Side-chain preferences of a nanobody modelled against acylphosphatase

The target is an acylphosphatase from Bacillota, with the sequence: MERNHLIVHGRVQGVGFRASAKQIADELDITGWAKNKSDGTVEIDAEGEGRQLKQFIDKINEGPTPFAKVQALDITEKEVTNSYDSFRTI

The starting binder is a nanobody (VHH) of 118 residues, with the sequence: EVQLVESGGGLVQPGGSLTLSCAASGFPFSRLTMAWYRQAPGKKRELVAGVDTRGRTYYMDSVKGRFTISRDNAKNSVYLQMNSLRAEDTAVYYCAADDGSEFFNIYWGQGTLVTVSS

Predicted complex (target, then binder):
Amino acid sequence: MERNHLIVHGRVQGVGFRASAKQIADELDITGWAKNKSDGTVEIDAEGEGRQLKQFIDKINEGPTPFAKVQALDITEKEVTNSYDSFRTI
Amino acid sequence: EVQLVESGGGLVQPGGSLTLSCAASGFPFSRLTMAWYRQAPGKKRELVAGVDTRGRTYYMDSVKGRFTISRDNAKNSVYLQMNSLRAEDTAVYYCAADDGSEFFNIYWGQGTLVTVSS
């Protein structure tokens, strides 16, 4: 189990990003949440197995919807909480 | 300037099918990423399906296996084949396009109404 906190920069709001992040997370057994921030970024907190979490992050970085354009991805490793039972958009 | 015109909406019974079409002009179509969005009354606009310039597709979960997005670069058009329609698919469907520019603009059509009702 690993946990990463992400700040996603680019054209990432209003393009179905959070919903697609949830689709990918559910497919990869990633828990956590995705949130639109007032500065135009998307904040993600994600927990999962290391291989699946890497795949999740790779898919996020590629732009998970046709209109998403990820320009930068700030990743911070954090201690696992085991506090999430699903991936939510908030 | 990209211009988009949707067509094909209408009234259909549950379990029925419709094909939506969107014609694009004002930009080389093969360089456009295309998508369909929908908005039901009182709800936020949501991405339904998309296709990029390389043919990679995206579908929202509730339409996977029922809807198919396709593009025809020779006709400057994108299509949404909608099968096994349900009442919850009732919405105004919007064609949308992105021209790949650094200016994060999405071009929108006028919308076409799909009503699924007995």

The site comprises the target's strand residues G10, R11, K69 and Q71, helix residues A19, S20 and Q23, and loop residues G14 to G16 and G63 to F67. Numbering is sequential along each chain and follows no antibody scheme. All structures are computer models and all binding effects are predictions drawn from them; nothing is measured.

In the starting design, the target's F67 lies among the binder's T33, A35, Y37, A96, D98 and I106, and D98 also forms salt bridges with target R11 and K69. The binder's Y58 rests against target S20, T65 and P66, while its Y59 and D61 hydrogen-bond to target Q23. Each candidate is made from, and compared with, the best design so far, called the reference.

The first candidate changes T to Y at position 33 in CDR1 and I to W at position 106 in CDR3, and predicted affinity falls. In the reference both residues contact the target's F67, with T33 also reaching P66 and I106 reaching R11. The candidate cannot be placed reliably on the target. The aromatic rings may crowd F67, but their effects cannot be separated.

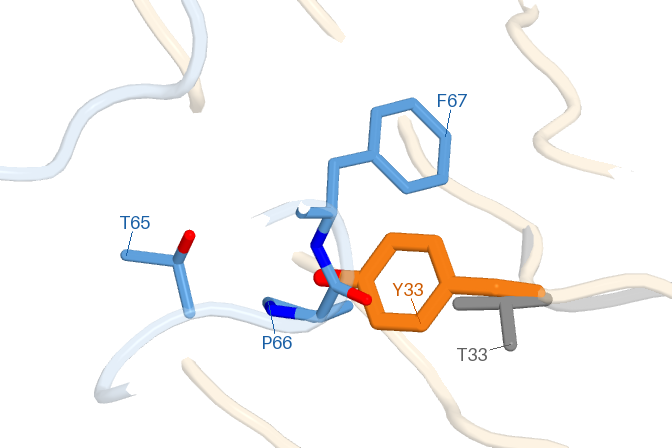
T to Y at position 33 is overlaid on the reference pose near target T65, P66 and F67, with the old side chain gray, the new one orange and the target's residues blue. Dashes in these pictures mark polar contacts in a single prediction; the text follows the consensus of the predictions, so the two can differ.

With G to D at position 50 and Y to N at position 58, both in CDR2, predicted binding is reduced. G50 only grazes the target's P66, whereas Y58 covers S20, T65 and P66. No dependable pose emerges, so either the lost ring or the added charge could be responsible.

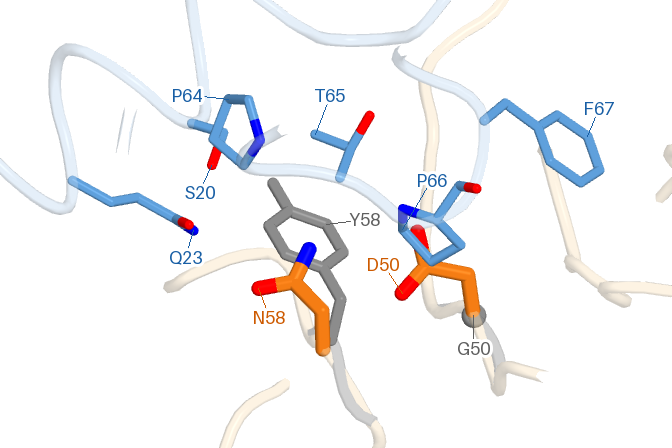
G to D at position 50 and Y to N at position 58 are overlaid on the reference pose near target S20, T65 and P66.

Changing I to V at position 106 decreases predicted affinity. Isoleucine lies against the target's R11 and F67, and valine is shorter by a carbon. The candidate's placement is uncertain, but this result and the earlier one involving tryptophan are consistent with a space suited to isoleucine.

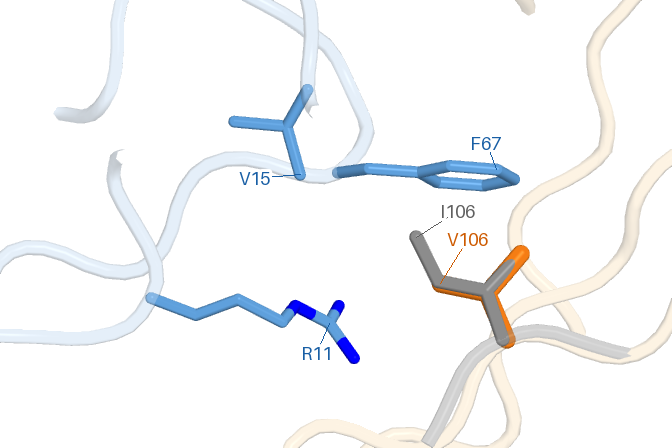
I to V at position 106 is overlaid on the reference pose beside target R11, V15 and F67.

For D to E at position 98 in CDR3, predicted affinity falls. Aspartate pairs with the target's R11 and K69 while touching F67, and the glutamate candidate has no trustworthy pose. Since the charge is preserved, the longer side chain probably carries the carboxylate out of position.

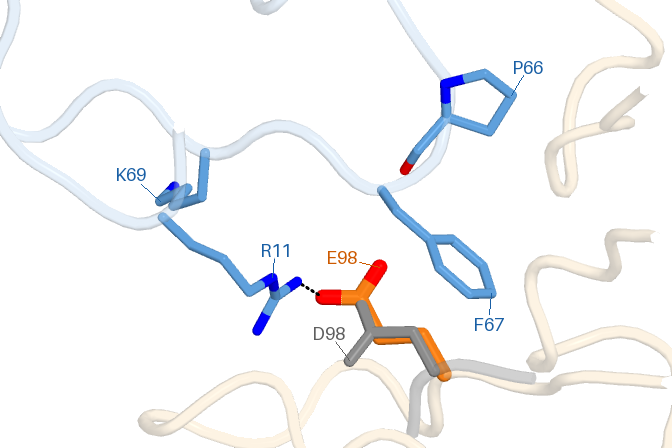
D to E at position 98 is shown with target R11, F67 and K69.

The next candidate combines T to N at position 33 with G to P at position 100 in CDR3, and predicted affinity rises sharply. Where threonine simply rests on the target's P66 and F67, asparagine hydrogen-bonds to the P66 backbone and keeps the F67 contact. Position 100 goes from a glancing contact with target K69 to a backbone hydrogen bond, and proline may also stiffen the loop.

Elsewhere, binder Y37 and R56 gain hydrogen bonds to the backbones of target G14 and G63, respectively, and binder D52 settles against P66. The binder's Y58 leaves P66, its S101 loses a backbone bond to K69, and its F104 no longer lies against that lysine. Neither edit can be credited alone, and both enter the reference.

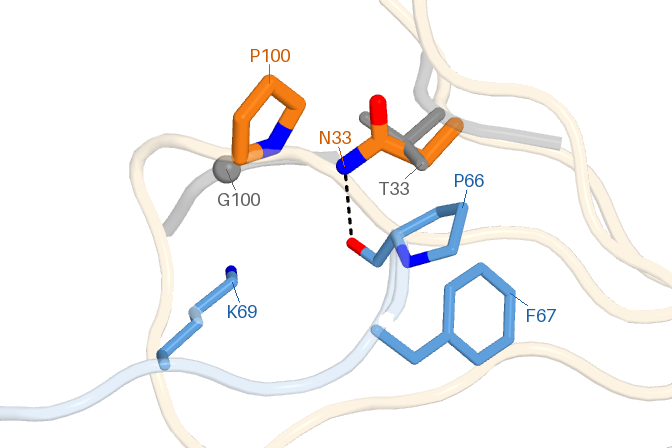
T to N at position 33 and G to P at position 100 are shown with target P66, F67 and K69.

When CDR3 receives F to M at position 103 and F to Y at position 104, predicted binding is improved. Like the phenylalanine it replaces, M103 lies against the target's K69 and Q71 and makes a backbone hydrogen bond to R11. Position 104 only brushes R11 in either form. These unchanged contacts do not explain the gain. Both edits are carried forward.

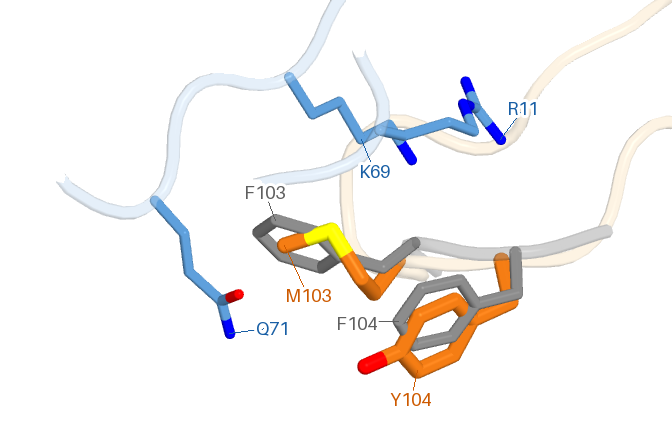
F to M at position 103 and F to Y at position 104 are shown with target R11, K69 and Q71.

An edit of Y to H at position 59 in CDR2 lowers predicted affinity. The backbone hydrogen bond to the target's Q23 survives, so the contacts offer no reason for the loss. Tyrosine stays.

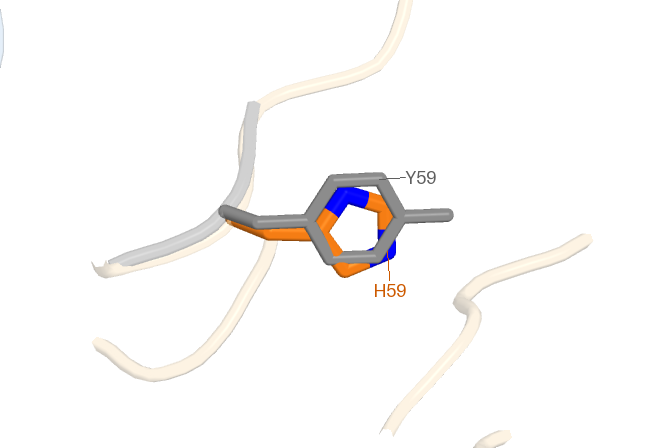
Y to H at position 59 is shown, with no target residue near enough to draw.

Pairing A to V at position 35 in CDR1 with D to I at position 98 makes predicted affinity fall steeply. Both original residues border the target's F67, and the candidate finds no reliable placement. Isoleucine cannot form the salt bridges to target R11 and K69, and valine may crowd F67, although the share due to each is unknown.

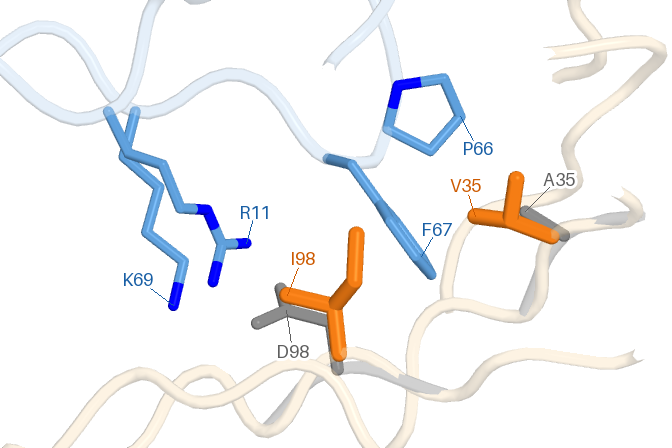
A to V at position 35 and D to I at position 98 are overlaid on the reference pose near target R11, F67 and K69.

With P to W at position 100, predicted affinity decreases. Proline makes only slight contact with the target's K69 in this comparison, as the reference's finer contacts vary between models. Tryptophan makes a backbone hydrogen bond to K69, but the binder's N105 loses its backbone bond to target R11. Proline, which is retained, may therefore matter chiefly for the shape of CDR3.

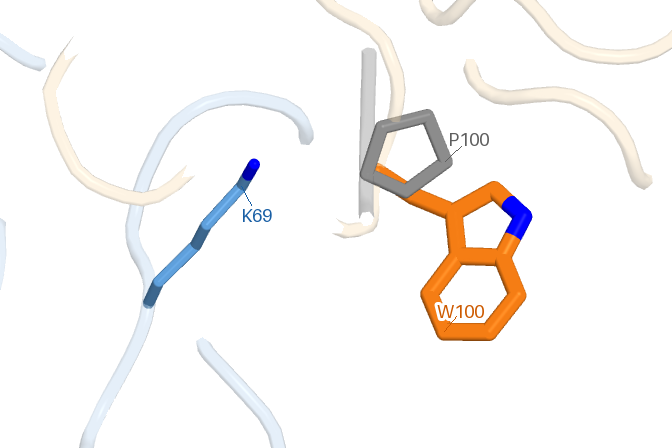
P to W at position 100 is shown beside target K69.

In CDR2, D to V at position 52 together with R to V at position 56 greatly reduces predicted binding. V52 still meets the target's P66, while V56 gives up arginine's light contact with E62 and P66. Binder P100 and Y104 gain hydrogen bonds to target K69 and Q71, respectively. However, the binder's N33 loses its bond to the P66 backbone, and its L47 and Y58 part from T65 and S20. The pair appears to disturb the interface well beyond the edited positions.

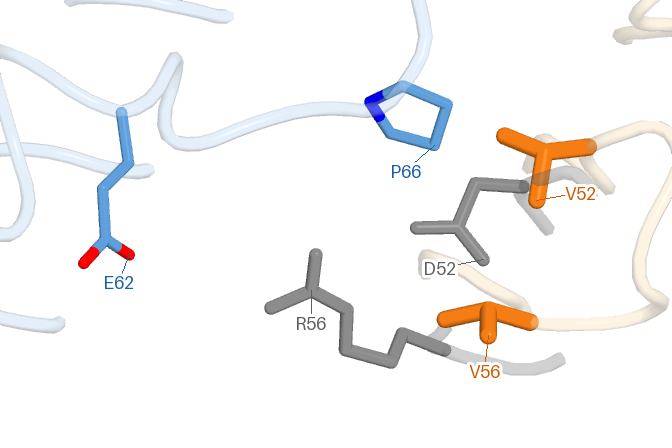
D to V at position 52 and R to V at position 56 are shown with target E62 and P66.

Changing D to S at position 52 increases predicted affinity. Serine keeps the contact with the target's P66, and the binder's framework residue D61 gains close contact with target Q23. A small, neutral side chain plausibly sits more easily beside the nonpolar proline ring than a carboxylate does. This candidate becomes the reference.

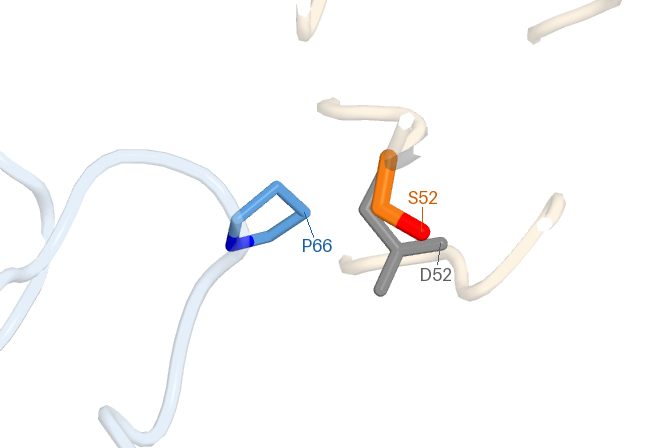
D to S at position 52 is shown beside target P66.

For N to G at position 33, predicted binding is reduced. Glycine loses the hydrogen bond to the target's P66 backbone and scarcely reaches F67, and a renewed contact between binder Y58 and P66 does not compensate. This single edit supports a contribution from asparagine itself.

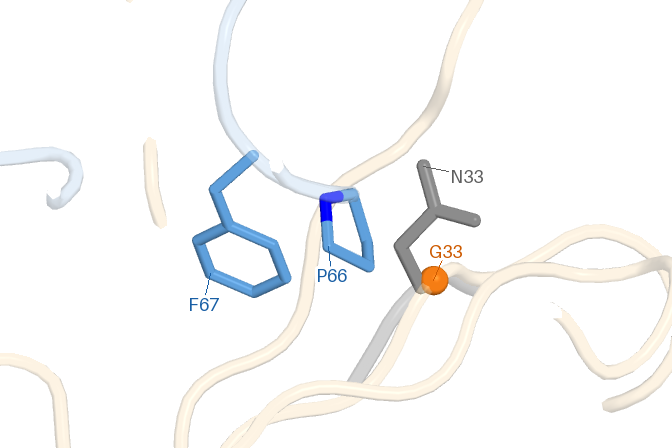
N to G at position 33 is shown with target P66 and F67.

After R to L at position 56, predicted affinity falls. In the current reference, arginine hydrogen-bonds to the backbone of the target's G63 and T65. Leucine merely skims P66, and the binder's S52 loses its contact with that proline. This target loop seems to suit a long hydrogen-bond donor, a role that leucine cannot fill.

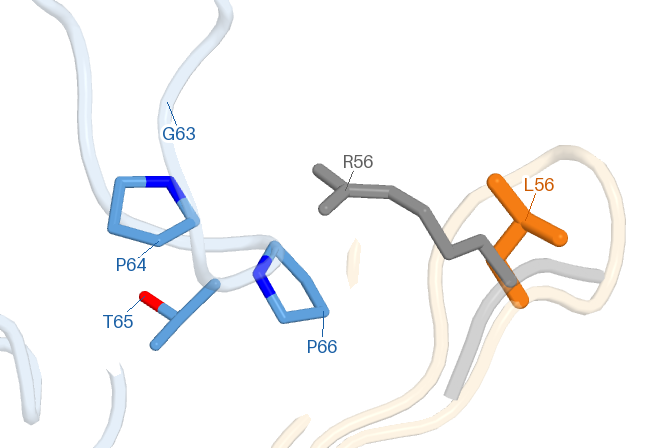
R to L at position 56 is shown with target G63, T65 and P66.

A candidate carrying R to T at position 56 and Y to K at position 58 shows a large decrease in predicted affinity. Threonine has no lasting contact with the target, and lysine trades tyrosine's contacts with S20 and T65 for P66. The binder's N33 bond and S52 contact to P66 disappear, and its Y37 switches its hydrogen bond from the G14 backbone to that of V15. Binder D61 gains a backbone bond to target Q23 but approaches the like-charged E27. A shifted, less complementary fit is a plausible cause.

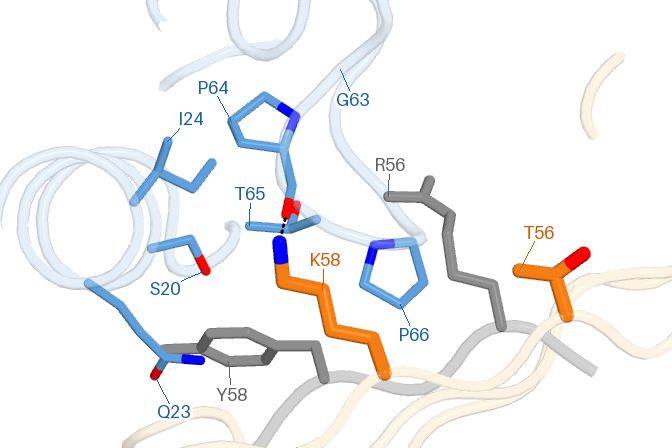
R to T at position 56 and Y to K at position 58 are shown with target S20, G63, T65 and P66.

The edit S to N at position 52 reduces predicted binding. Asparagine makes only marginal contact with the target's P66, which binder Y58 now meets, and binder R56 loses its bond to the backbone of target G63. Since asparagine is also neutral, serine's advantage probably involves its small size.

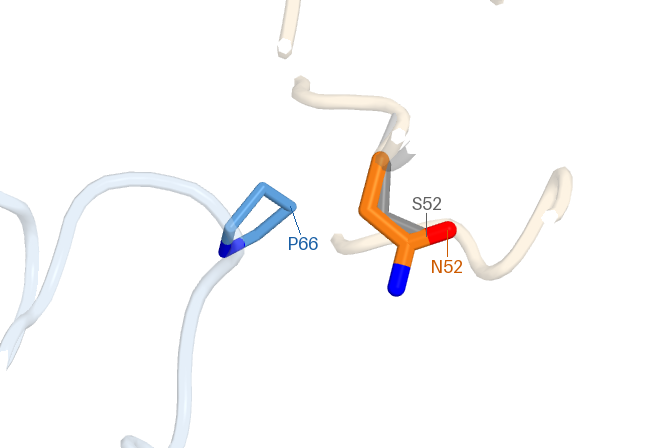
S to N at position 52 is shown beside target P66.

When D to E at position 98 is made in the current reference, predicted affinity falls sharply. Aspartate still bridges to the target's R11 and K69 and touches F67, and glutamate again leaves the pose unresolved. A loss in both backgrounds suggests that the reach of this acid matters.

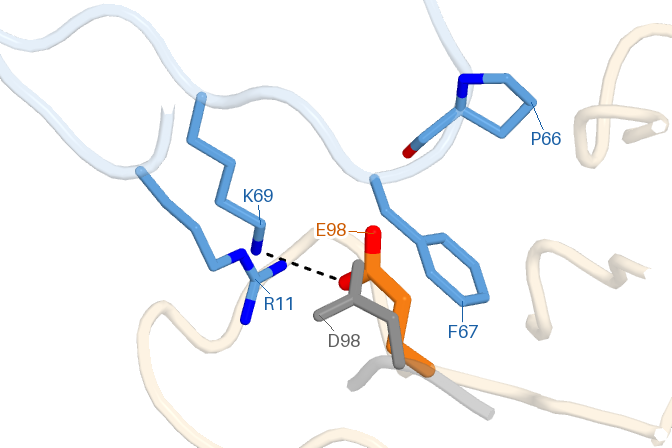
D to E at position 98 is shown with target R11, P66, F67 and K69.

With Y to L at position 58 and M to S at position 103, predicted binding is greatly reduced. Leucine keeps the contact with target T65 but exchanges S20 for G16 and P66. Serine only grazes target R11 and K69, where methionine lies against K69 and Q71. The binder's N33 and M60 gain contacts with P66 and G16, respectively, but its L47 leaves T65, and its Y59 and D61 lose their hydrogen bonds to Q23. The smaller side chains may loosen both the helix and strand sides of the site, and neither is kept.

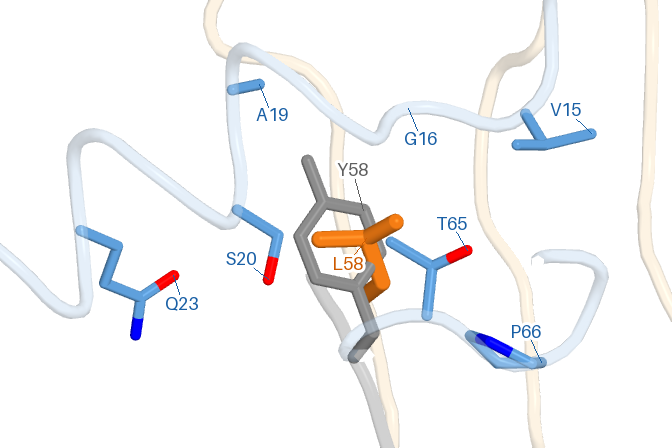
Y to L at position 58 is shown with target G16, S20, Q23, T65 and P66.

The best design overall carries T to N at position 33, D to S at position 52, G to P at position 100, F to M at position 103 and F to Y at position 104. Its predicted affinity is far higher than that of the starting design, and its interface is modelled with confidence.

Its sequence is: EVQLVESGGGLVQPGGSLTLSCAASGFPFSRLNMAWYRQAPGKKRELVAGVSTRGRTYYMDSVKGRFTISRDNAKNSVYLQMNSLRAEDTAVYYCAADDPSEMYNIYWGQGTLVTVSS

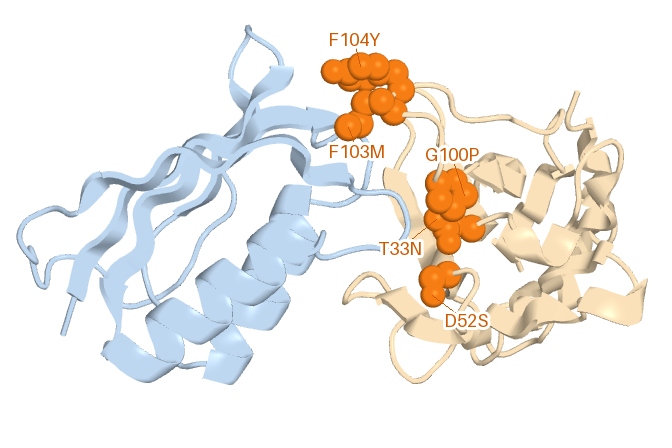
The whole final complex is shown with the target pale blue, the binder pale orange and the side chains that differ from the start as orange spheres.

Taken together, the predictions favor a binder that surrounds the target's F67 with N33, A35, Y37, A96, D98 and I106. Within this group they prefer asparagine at 33 to bond with the target's P66 backbone, the short acid aspartate at 98 to pair with R11 and K69, and isoleucine at 106. Along the target's G63 to P66 stretch, they favor a small serine at 52, arginine at 56 to bond with the backbone, and tyrosine at 58 to span T65 and the helix at S20. The binder's Y59 and D61 engage the nearby Q23. In CDR3 they favor proline at 100, along with methionine at 103 and tyrosine at 104, which are supported only as a pair.

The predictions argue against lengthening the acid at 98, trimming 33 or 106, enlarging 52, or placing leucine at 56, histidine at 59 or tryptophan at 100. On the less direct evidence of combined edits, they also discourage adding bulk around the target's F67 and giving up the binder's aromatic ring at 58.